# Nanobody substitutions against a fungal SCP domain

A helical histidine, whose side chain can both donate and accept hydrogen bonds, marks the site examined here on an SCP domain-containing protein from *Cochliobolus heterostrophus*. All structures, and all verdicts on whether binding rises, falls or holds, are computed rather than measured.

Target: MEMKTLTHKRQLELNAMDTVTASKGVMIHKLNPGTFGQVLAPGDTTNFEHVFVGGWLCEKPETPGLDGVCQRESDGWDYRGQTGHAEILMSKDFSEIGCAHSTGIWCCDLA

Starting nanobody: QVQLVESGGGSVQAGGSLRLSCVASGDTFSIDAVGWFRQAPGKEREGVAALIVLSGRTYYADSVKGRFTVSLDNAKNTVYLQMNSLKPEDTALYYCAAQLRGALAPFSPRLYQYWGQGTQVTVSA

In silico complex, binder last:
């Protein structure tokens, strides 16, 4: 039981869309009602797995369940010593997720 | 490195007010959010209020909405928690904490990297 399961929730997807639309290409956090955690990263619509796994989860490549995928997926990412994206996504405090993209920014909201 | 120092705690009668201050020093440019947390004896540390430095957006726990206000004075690197209409159940050790840039979960204590030593608030009936 190494990786937790997050359930998709439409309201969190809408909240994420509002954040990326309001920021107009700048990574600025905005937590709408119902959102308790938020992760942001640059990316386009064709590379969500690279953003989610490489940009966020691979901040902690030793996490069980990644199974060495970070050797490939970390390519192009500079974590700057931060682990907060991975910590939020792996946290037992969150069980729901919704993601959206606009203007070169991916956002996932969690609750 | 960031250092946080709280002040403003004390004893007050129910219905009263207090203002807590949290002065930040060091590498304050790296701070994304400042949160206020509290811990009563025998209870888990809980989030009370948070402020996003860049946007000024604020978030509150349901138990304090309408009574507490968090604000920022950038010139003084100080975040305030104004506490009005205090109740005995607000009695706790209050901490400020700083979350670095990246990801944001304003009420999750383990996502805050820097913590003050705490200031005691006691509200008598």
């Amino acid at each position: 039981m190494e990786m937790k399961t997050l359930t998709h929730k439409r309201q969190l997807e809408l909240n994420a869309m509002d954040t990326v639309t309001a920021s107009k290409g700048v990574m600025i956090h905005k937590l709408n009602p119902g959102t308790f955690g938020q992760v942001l990263a640059p990316g386009d619509t064709t590379n969500f797995e690279h953003v989610f796994v490489g940009g966020w989860l691979c901040e902690k490549p030793e996490t069980p369940g990644l199974d060495g995928v970070c050797q490939r997926e970390s390519d192009g990412w500079d974590y700057r010593g931060q682990t907060g994206h991975a910590e939020i996504l792996m946290s037992k405090d969150f069980s729901e997720i919704g993601c959206a993209h606009s203007t070169g920014i991916w956002c996932c909201d969690l609750a | 490195q960031v250092q946080l120092v709280e002040s403003g705690g004390g004893s007050v009668q129910a219905g009263g007010s207090l203002r807590l201050s949290c002065v930040a020093s060091g590498d304050t440019f790296s701070i994304d959010a400042v949160g206020w947390f509290r811990q009563a004896p025998g209870k888990e540390r809980e989030g009370v209020a948070a402020l996003i430095v860049l946007s000024g957006r604020t978030y509150y726990a349901d138990s304090v909405k309408g009574r507490f206000t968090v604000s920022l004075d950038n010139a003084k690197n100080t975040v305030y928690l104004q506490m009005n209409s205090l109740k005995p159940e607000d009695t706790a050790l209050y901490y400020c904490a700083a979350q670095l840039r990246g990801a944001l979960a304003p009420f999750s204590p383990r996502l805050y990297q820097y913590w003050g030593q705490g200031t005691q608030v006691t509200v008598s009936a």

Numbering is sequential along each chain. Substitutions are always in the nanobody, and the residues they contact are the target's. Each variant is compared with the working design, the best so far, which changes only where stated.

## Leu100→Tyr/Leu111→Ile

Both leucines lie in CDR3, with contacts unknown because the starting nanobody cannot be placed reliably. Predicted binding is improved, and this becomes the working design. Tyr100 rests against target Gln82 and Ile111 against Ile88. Either contact could help anchor the loop.

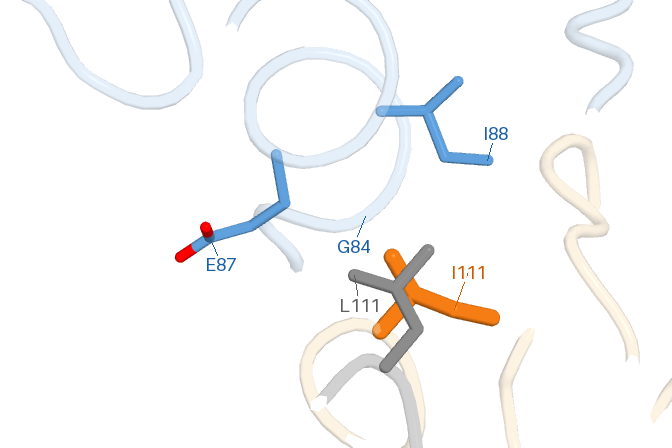
Leu111→Ile beside target Gly84, Glu87 and Ile88, with the old side chain gray, the new one orange and the target blue. Each close-up shows one of several predicted models, with close polar atoms joined by dashes; some don't hold up in repeat predictions, and the text doesn't count them.

## Arg57→Asp/Ile111→Leu

Arg57 in CDR2 lies against target Lys30 despite their shared positive charge, and Ile111 contacts Ile88. The pair is predicted to be tolerated, without gain. Asp57 only grazes His29 and Lys30, while Leu111 meets Glu87 and Ile88. Relief of repulsion may be offset by lost contact, since the shorter acid forms no salt bridge.

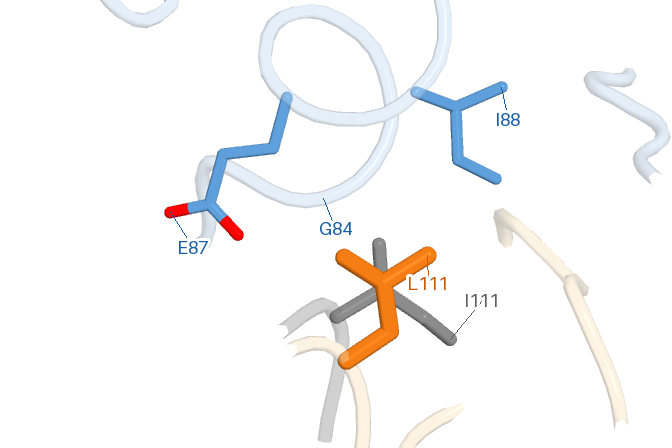
Ile111→Leu beside target Gly84, Glu87 and Ile88.

## Tyr59→Trp/Gly102→Asn

Tyr59 in CDR2 contacts target Leu31 and hydrogen-bonds to its backbone. Gly102 in CDR3 uses its own backbone to bond with His85 and the backbone of Leu40. The variant comes out behind in the prediction, with no dependable placement. Losing the tyrosine hydroxyl or adding a side chain at this close backbone approach could each be responsible.

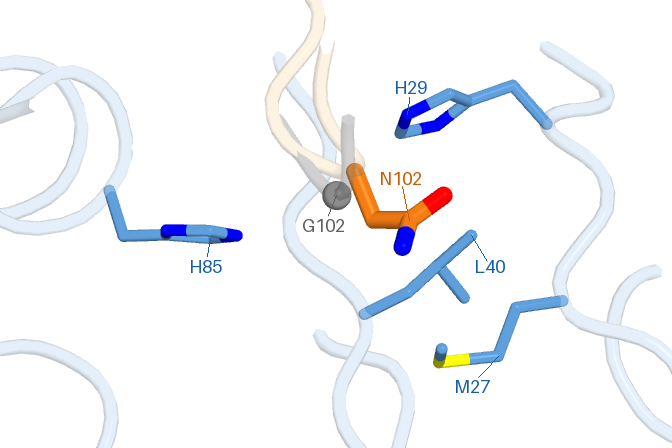
Gly102→Asn beside target Met27, His29, Leu40 and His85.

## Ala103→Ile/Gln113→Arg

In CDR3, Ala103 contacts target Gly84 and His85 and bonds through its backbone to His29, while Gln113 skims Gln82 and Gly84. The variant is expected to be a much stronger binder and becomes the working design.

Ile103 keeps the alanine's contacts and also reaches Ile88. Arg113 hydrogen-bonds to the Gly81 backbone, and nanobody Arg101 now meets Met27. Fuller hydrophobic contact with the helix and arginine's longer reach may both contribute.

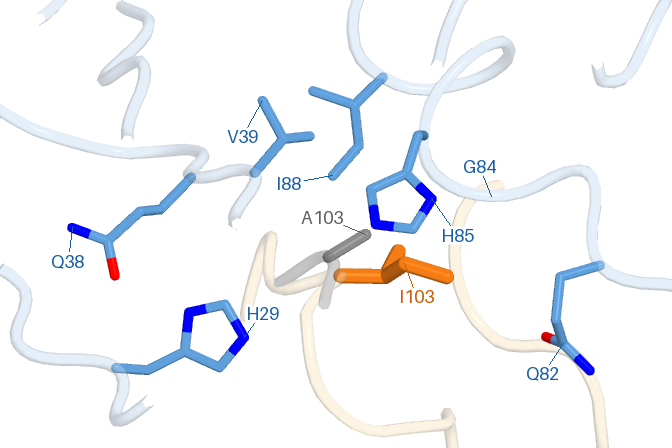
Ala103→Ile beside target His29, Gln38, Val39, Gln82, Gly84, His85 and Ile88.

## Tyr100→Gly/Tyr112→Trp

Tyr100 leans on target Gln82, whereas Tyr112, also in CDR3, has no lasting target contact. Predicted binding is greatly improved, and both substitutions enter the working design.

Gly100 hardly reaches Gln82 and Trp112 makes no stable contact, but other nanobody residues shift. Ile52 gains contact with His29, Ile103 meets Gln82, and the Arg101 backbone bonds to Gln82. Arg101 leaves Met27, Ala105 leaves Phe94, and Gly102 loses a backbone bond to His29. The benefit is probably indirect, perhaps because a flexible glycine or a larger aromatic ring lets CDR3 settle differently.

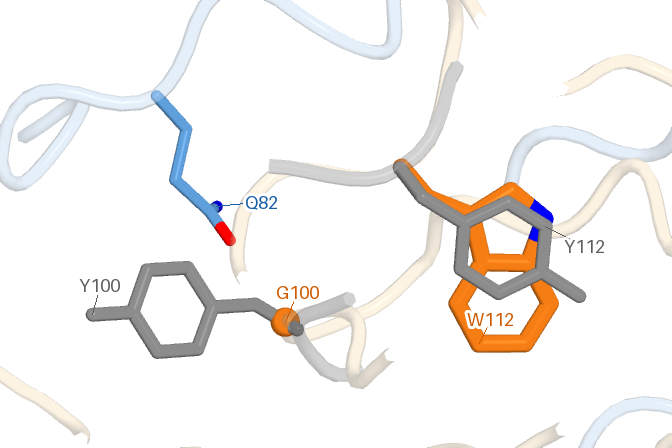
Tyr100→Gly/Tyr112→Trp with target Gln82.

## Arg57→Ile/Gly102→Tyr

Arg57 now hydrogen-bonds to the target His29 backbone as well as touching Lys30, and Gly102 bonds to Leu40 and His85. The pair is predicted to be severely damaging. Ile57 has no lasting contact. Tyr102 keeps the backbone bonds and adds contact with Met27 and Leu40, but nanobody Ile103 loses Gln82 and Ile88. The ring may displace the loop, compounding the loss of arginine's bond.

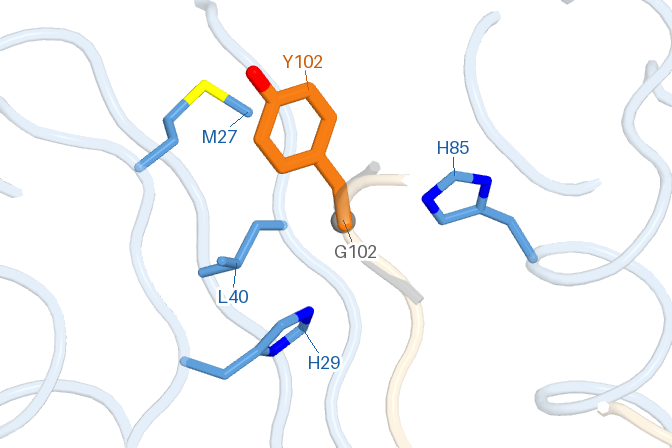
Gly102→Tyr beside target Met27, His29, Leu40 and His85.

## Ile103→Ser/Ile111→Lys

Ile103 covers target Gln82, Gly84, His85 and Ile88, and Ile111 lies against Glu87 and Ile88. Predicted binding is reduced. Ser103 gives up Gln82 and Ile88. Lys111 keeps its neighbours and adds a hydrogen bond to Ser91 and a salt bridge to Asp93, but nanobody Ser108 loses its bond to Asp93. The new polar contacts apparently fail to make up for these losses.

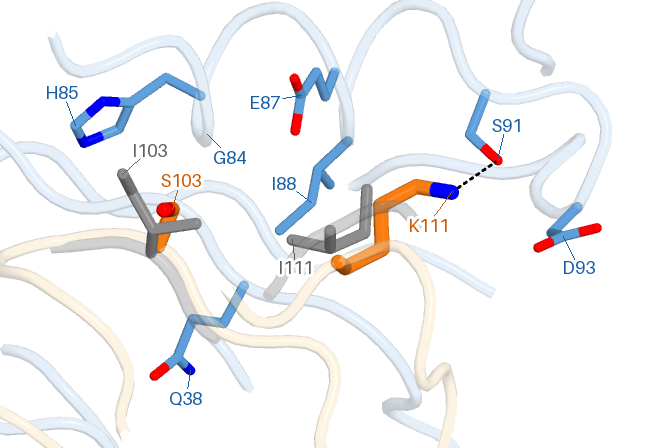
Ile103→Ser/Ile111→Lys beside target Gln38, Gly84, His85, Glu87, Ile88, Ser91 and Asp93.

## Arg57→His/Gly102→Ala

Arg57 engages target His29 and Lys30, and Gly102 bonds to Leu40 and His85. This variant falls far behind in the prediction. His57 retains Lys30 but not the His29 bond, while Ala102 preserves both backbone bonds and presses against Leu40. The missing bond may matter, or even a methyl group may strain the loop.

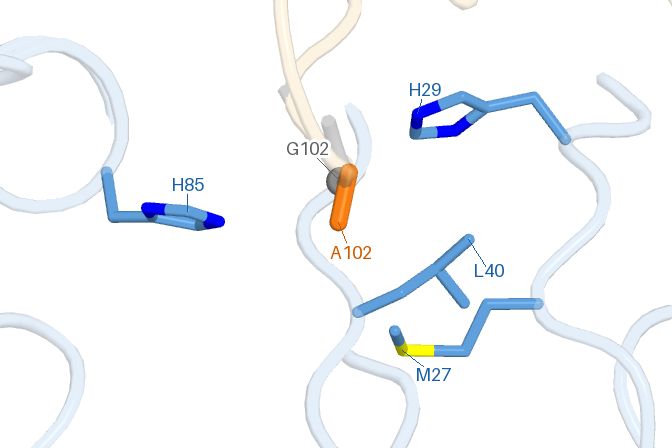
Gly102→Ala beside target Met27, His29, Leu40 and His85.

## Ile103→Ala/Ile111→Leu

Both isoleucines contact the target helix and share Ile88. A weaker binder is expected. Ala103 loses Gln82 and Ile88, whereas Leu111 extends its contacts to Ser91 and Phe94. Since Leu111 appeared earlier in a neutral variant, the smaller side chain at 103 is the likelier cause.

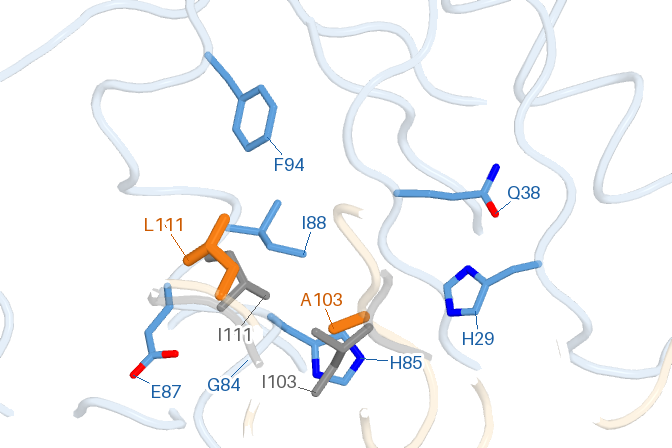
Ile103→Ala/Ile111→Leu beside target His29, Gln38, Gly84, His85, Glu87, Ile88 and Phe94.

## Asp27→Tyr/Leu54→Ala

Nanobody Asp27 in CDR1 has no stable target contact, and Leu54 in CDR2 touches target Ile28. Predicted binding is essentially unchanged. Tyr27 also stays clear, and Ala54 still reaches Ile28, suggesting that this contact needs little bulk.

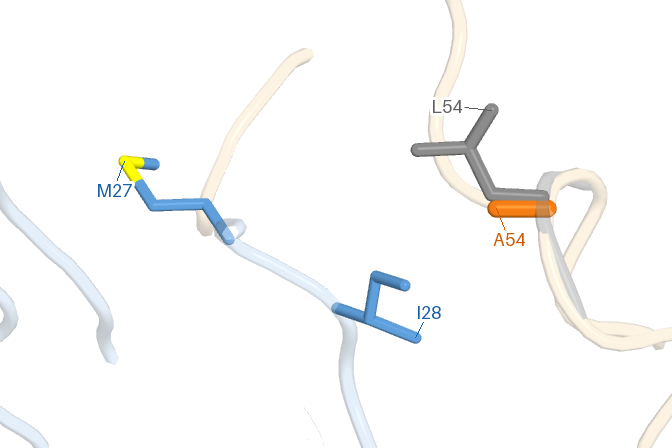
Leu54→Ala beside target Met27 and Ile28.

## Leu54→Ile/Tyr59→Gln

Leu54 meets target Ile28, while Tyr59 contacts Leu31 and bonds to its backbone. The prediction puts this variant about level with the working design. Ile54 and Gln59 preserve all these interactions. Glutamine's amide can evidently stand in for the hydroxyl, so an aromatic ring seems dispensable here.

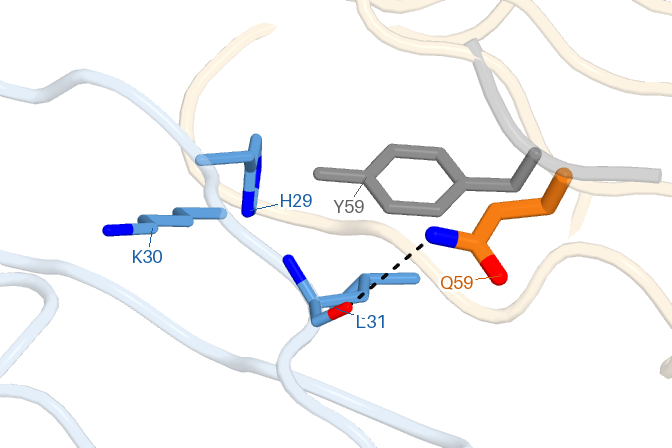
Tyr59→Gln beside target His29, Lys30 and Leu31.

## Ser55→Thr/Leu104→Phe

Ser55 in CDR2 brushes target Ile28 and His29. Leu104 in CDR3 lies against His29 and Leu31 and pairs its backbone with that of Gln38. Both substitutions together are predicted to be tolerated, without advantage. Thr55 stays marginal, and Phe104 reproduces the leucine's contacts, suggesting room for either large hydrophobic side chain.

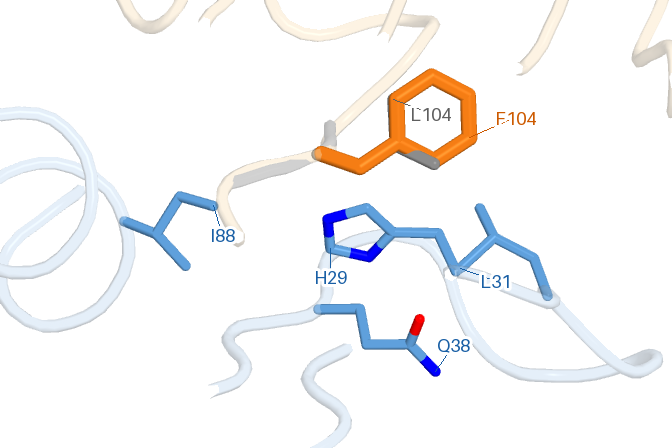
Leu104→Phe beside target His29, Leu31, Gln38 and Ile88.

## Gly102→Asp/Arg110→Tyr

Gly102 bonds to target Leu40 and His85, while Arg110 in CDR3 only skirts Glu87, Ser91 and Lys92. Predicted binding is sharply reduced. Asp102 keeps the backbone bonds and touches Met27 and Leu40, and Tyr110 hydrogen-bonds to Ser91 and Asp93. However, nanobody Ile103 loses Gln82 and Ile111 loses Glu87. A side chain at 102 may again disturb the loop, here also placing a charge among nonpolar residues.

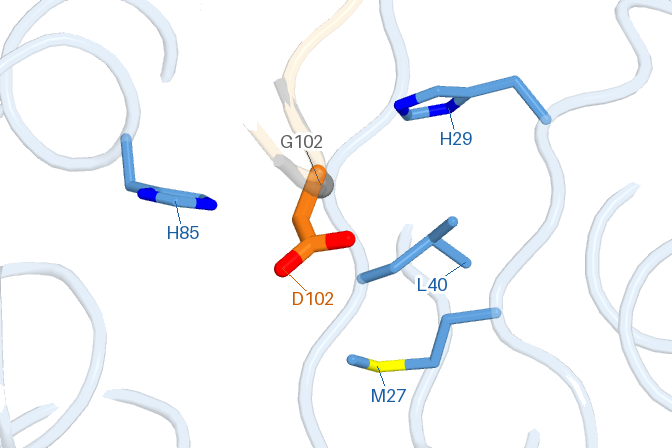
Gly102→Asp beside target Met27, His29, Leu40 and His85.

## Arg57→Thr/Tyr59→Trp

These CDR2 residues hydrogen-bond to the target backbone at His29 and Leu31, respectively. The variant is expected to be a far weaker binder. Thr57 has no persistent contact, and Trp59 touches Leu31 without bonding to it. Losing both bonds probably loosens CDR2's hold on this target loop.

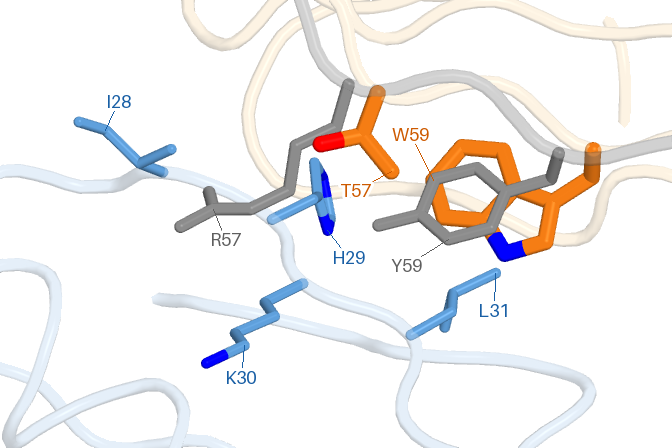
Arg57→Thr/Tyr59→Trp beside target Ile28, His29, Lys30 and Leu31.

## Leu104→Ser/Ala105→Pro

Leu104 contacts target His29 and Leu31 and bonds to the Gln38 backbone, while Ala105 touches Ile88. The pair is predicted to be highly damaging, and no reliable complex emerges. Serine removes hydrophobic bulk and proline restricts the backbone, either of which could unseat CDR3.

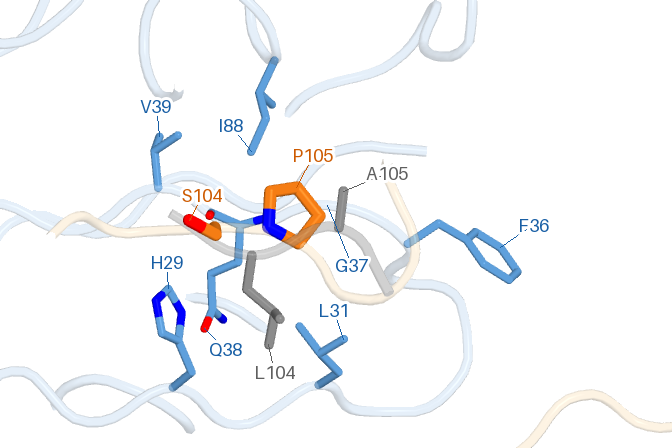
Leu104→Ser/Ala105→Pro, laid onto the working design's pose, beside target His29, Leu31, Phe36, Gly37, Gln38, Val39 and Ile88.

## Gly102→Glu/Pro106→Ile

Gly102 bonds to target Leu40 and His85, and Pro106 in CDR3 rests on Leu31. The variant comes out far behind in the prediction, and its position is uncertain. Glutamate may fit poorly where glycine sat, and removing proline may relax a useful loop shape.

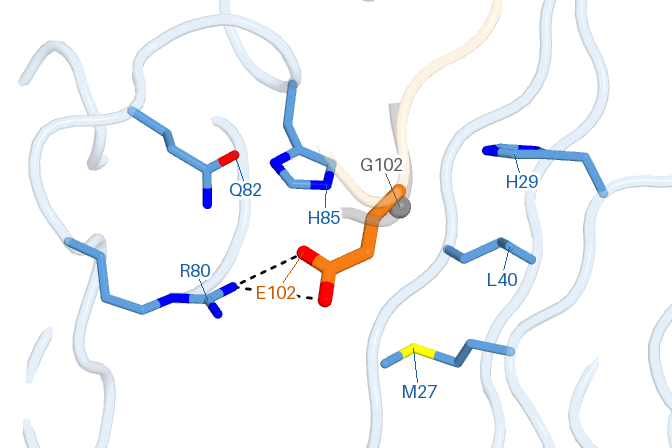
Gly102→Glu beside target Met27, His29, Leu40, Arg80, Gln82 and His85.

## Tyr59→Arg/Ile103→Arg

Tyr59 engages target Leu31, and Ile103 spans Gln82, Gly84, His85 and Ile88. Predicted binding drops steeply, with no trustworthy placement. Long, charged side chains probably suit one or both of these partly nonpolar surfaces poorly.

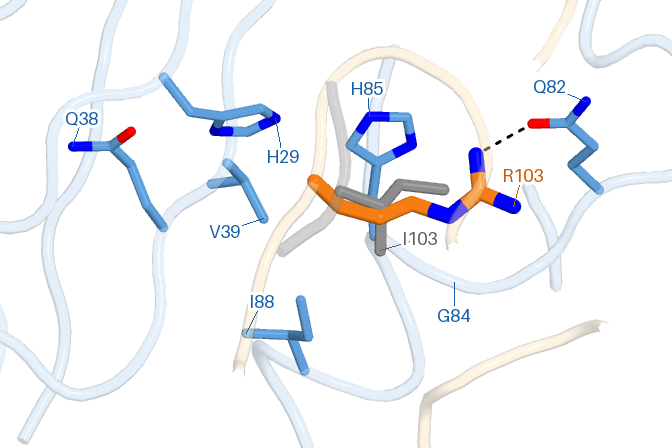
Ile103→Arg beside target His29, Gln38, Val39, Gln82, Gly84, His85 and Ile88.

## The resulting design

The best design carries Leu100→Gly/Ala103→Ile/Leu111→Ile/Tyr112→Trp/Gln113→Arg, all in CDR3. It comes out far ahead of the start in the prediction, with a confidently modelled interface.

Final nanobody: QVQLVESGGGSVQAGGSLRLSCVASGDTFSIDAVGWFRQAPGKEREGVAALIVLSGRTYYADSVKGRFTVSLDNAKNTVYLQMNSLKPEDTALYYCAAQGRGILAPFSPRIWRYWGQGTQVTVSA

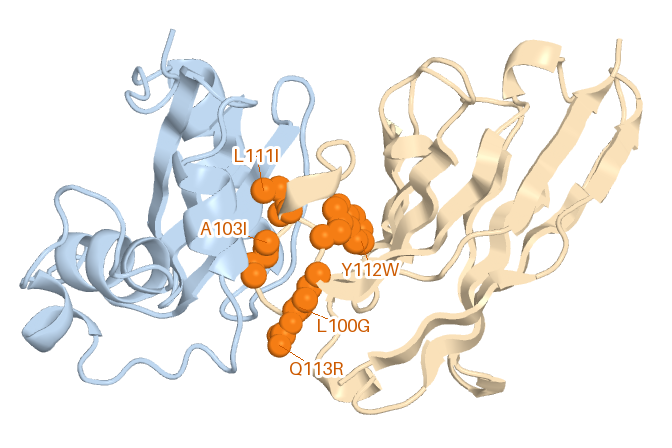
The whole final complex, with the target pale blue, the nanobody pale orange and side chains that differ from the start as orange spheres.

## What the target wants from a binder

The predictions favor a CDR3 whose backbone, from nanobody residues 101 to 104, hydrogen-bonds to target Gln82, Leu40, His85, His29 and Gln38. They favor glycine at 102, isoleucine at 103 and leucine or phenylalanine at 104. Nanobody Ala105 and Ile111 cover target Ile88, with leucine apparently acceptable at 111, and Pro106 covers Leu31. At the edges, Ser108 bonds to target Asp93, and Arg113 now bonds to the Arg80 backbone. The Gly100/Trp112 pair is favored despite making little direct contact.

In CDR2, the predictions favor side chains that hydrogen-bond to the target backbone: tyrosine or glutamine at 59, and arginine at 57, although aspartate there was tolerated in an earlier design. Nanobody positions 27, 54 and 55 appear permissive.

The predictions disfavor any tested side chain at 102, small or charged residues at 103, tryptophan at 59, and serine at 104 combined with proline at 105. Because substitutions came in pairs, these single-position preferences remain inferences. Extra polar contacts near target Ser91 and Asp93 did not rescue predicted binding when the centre of CDR3 was also altered.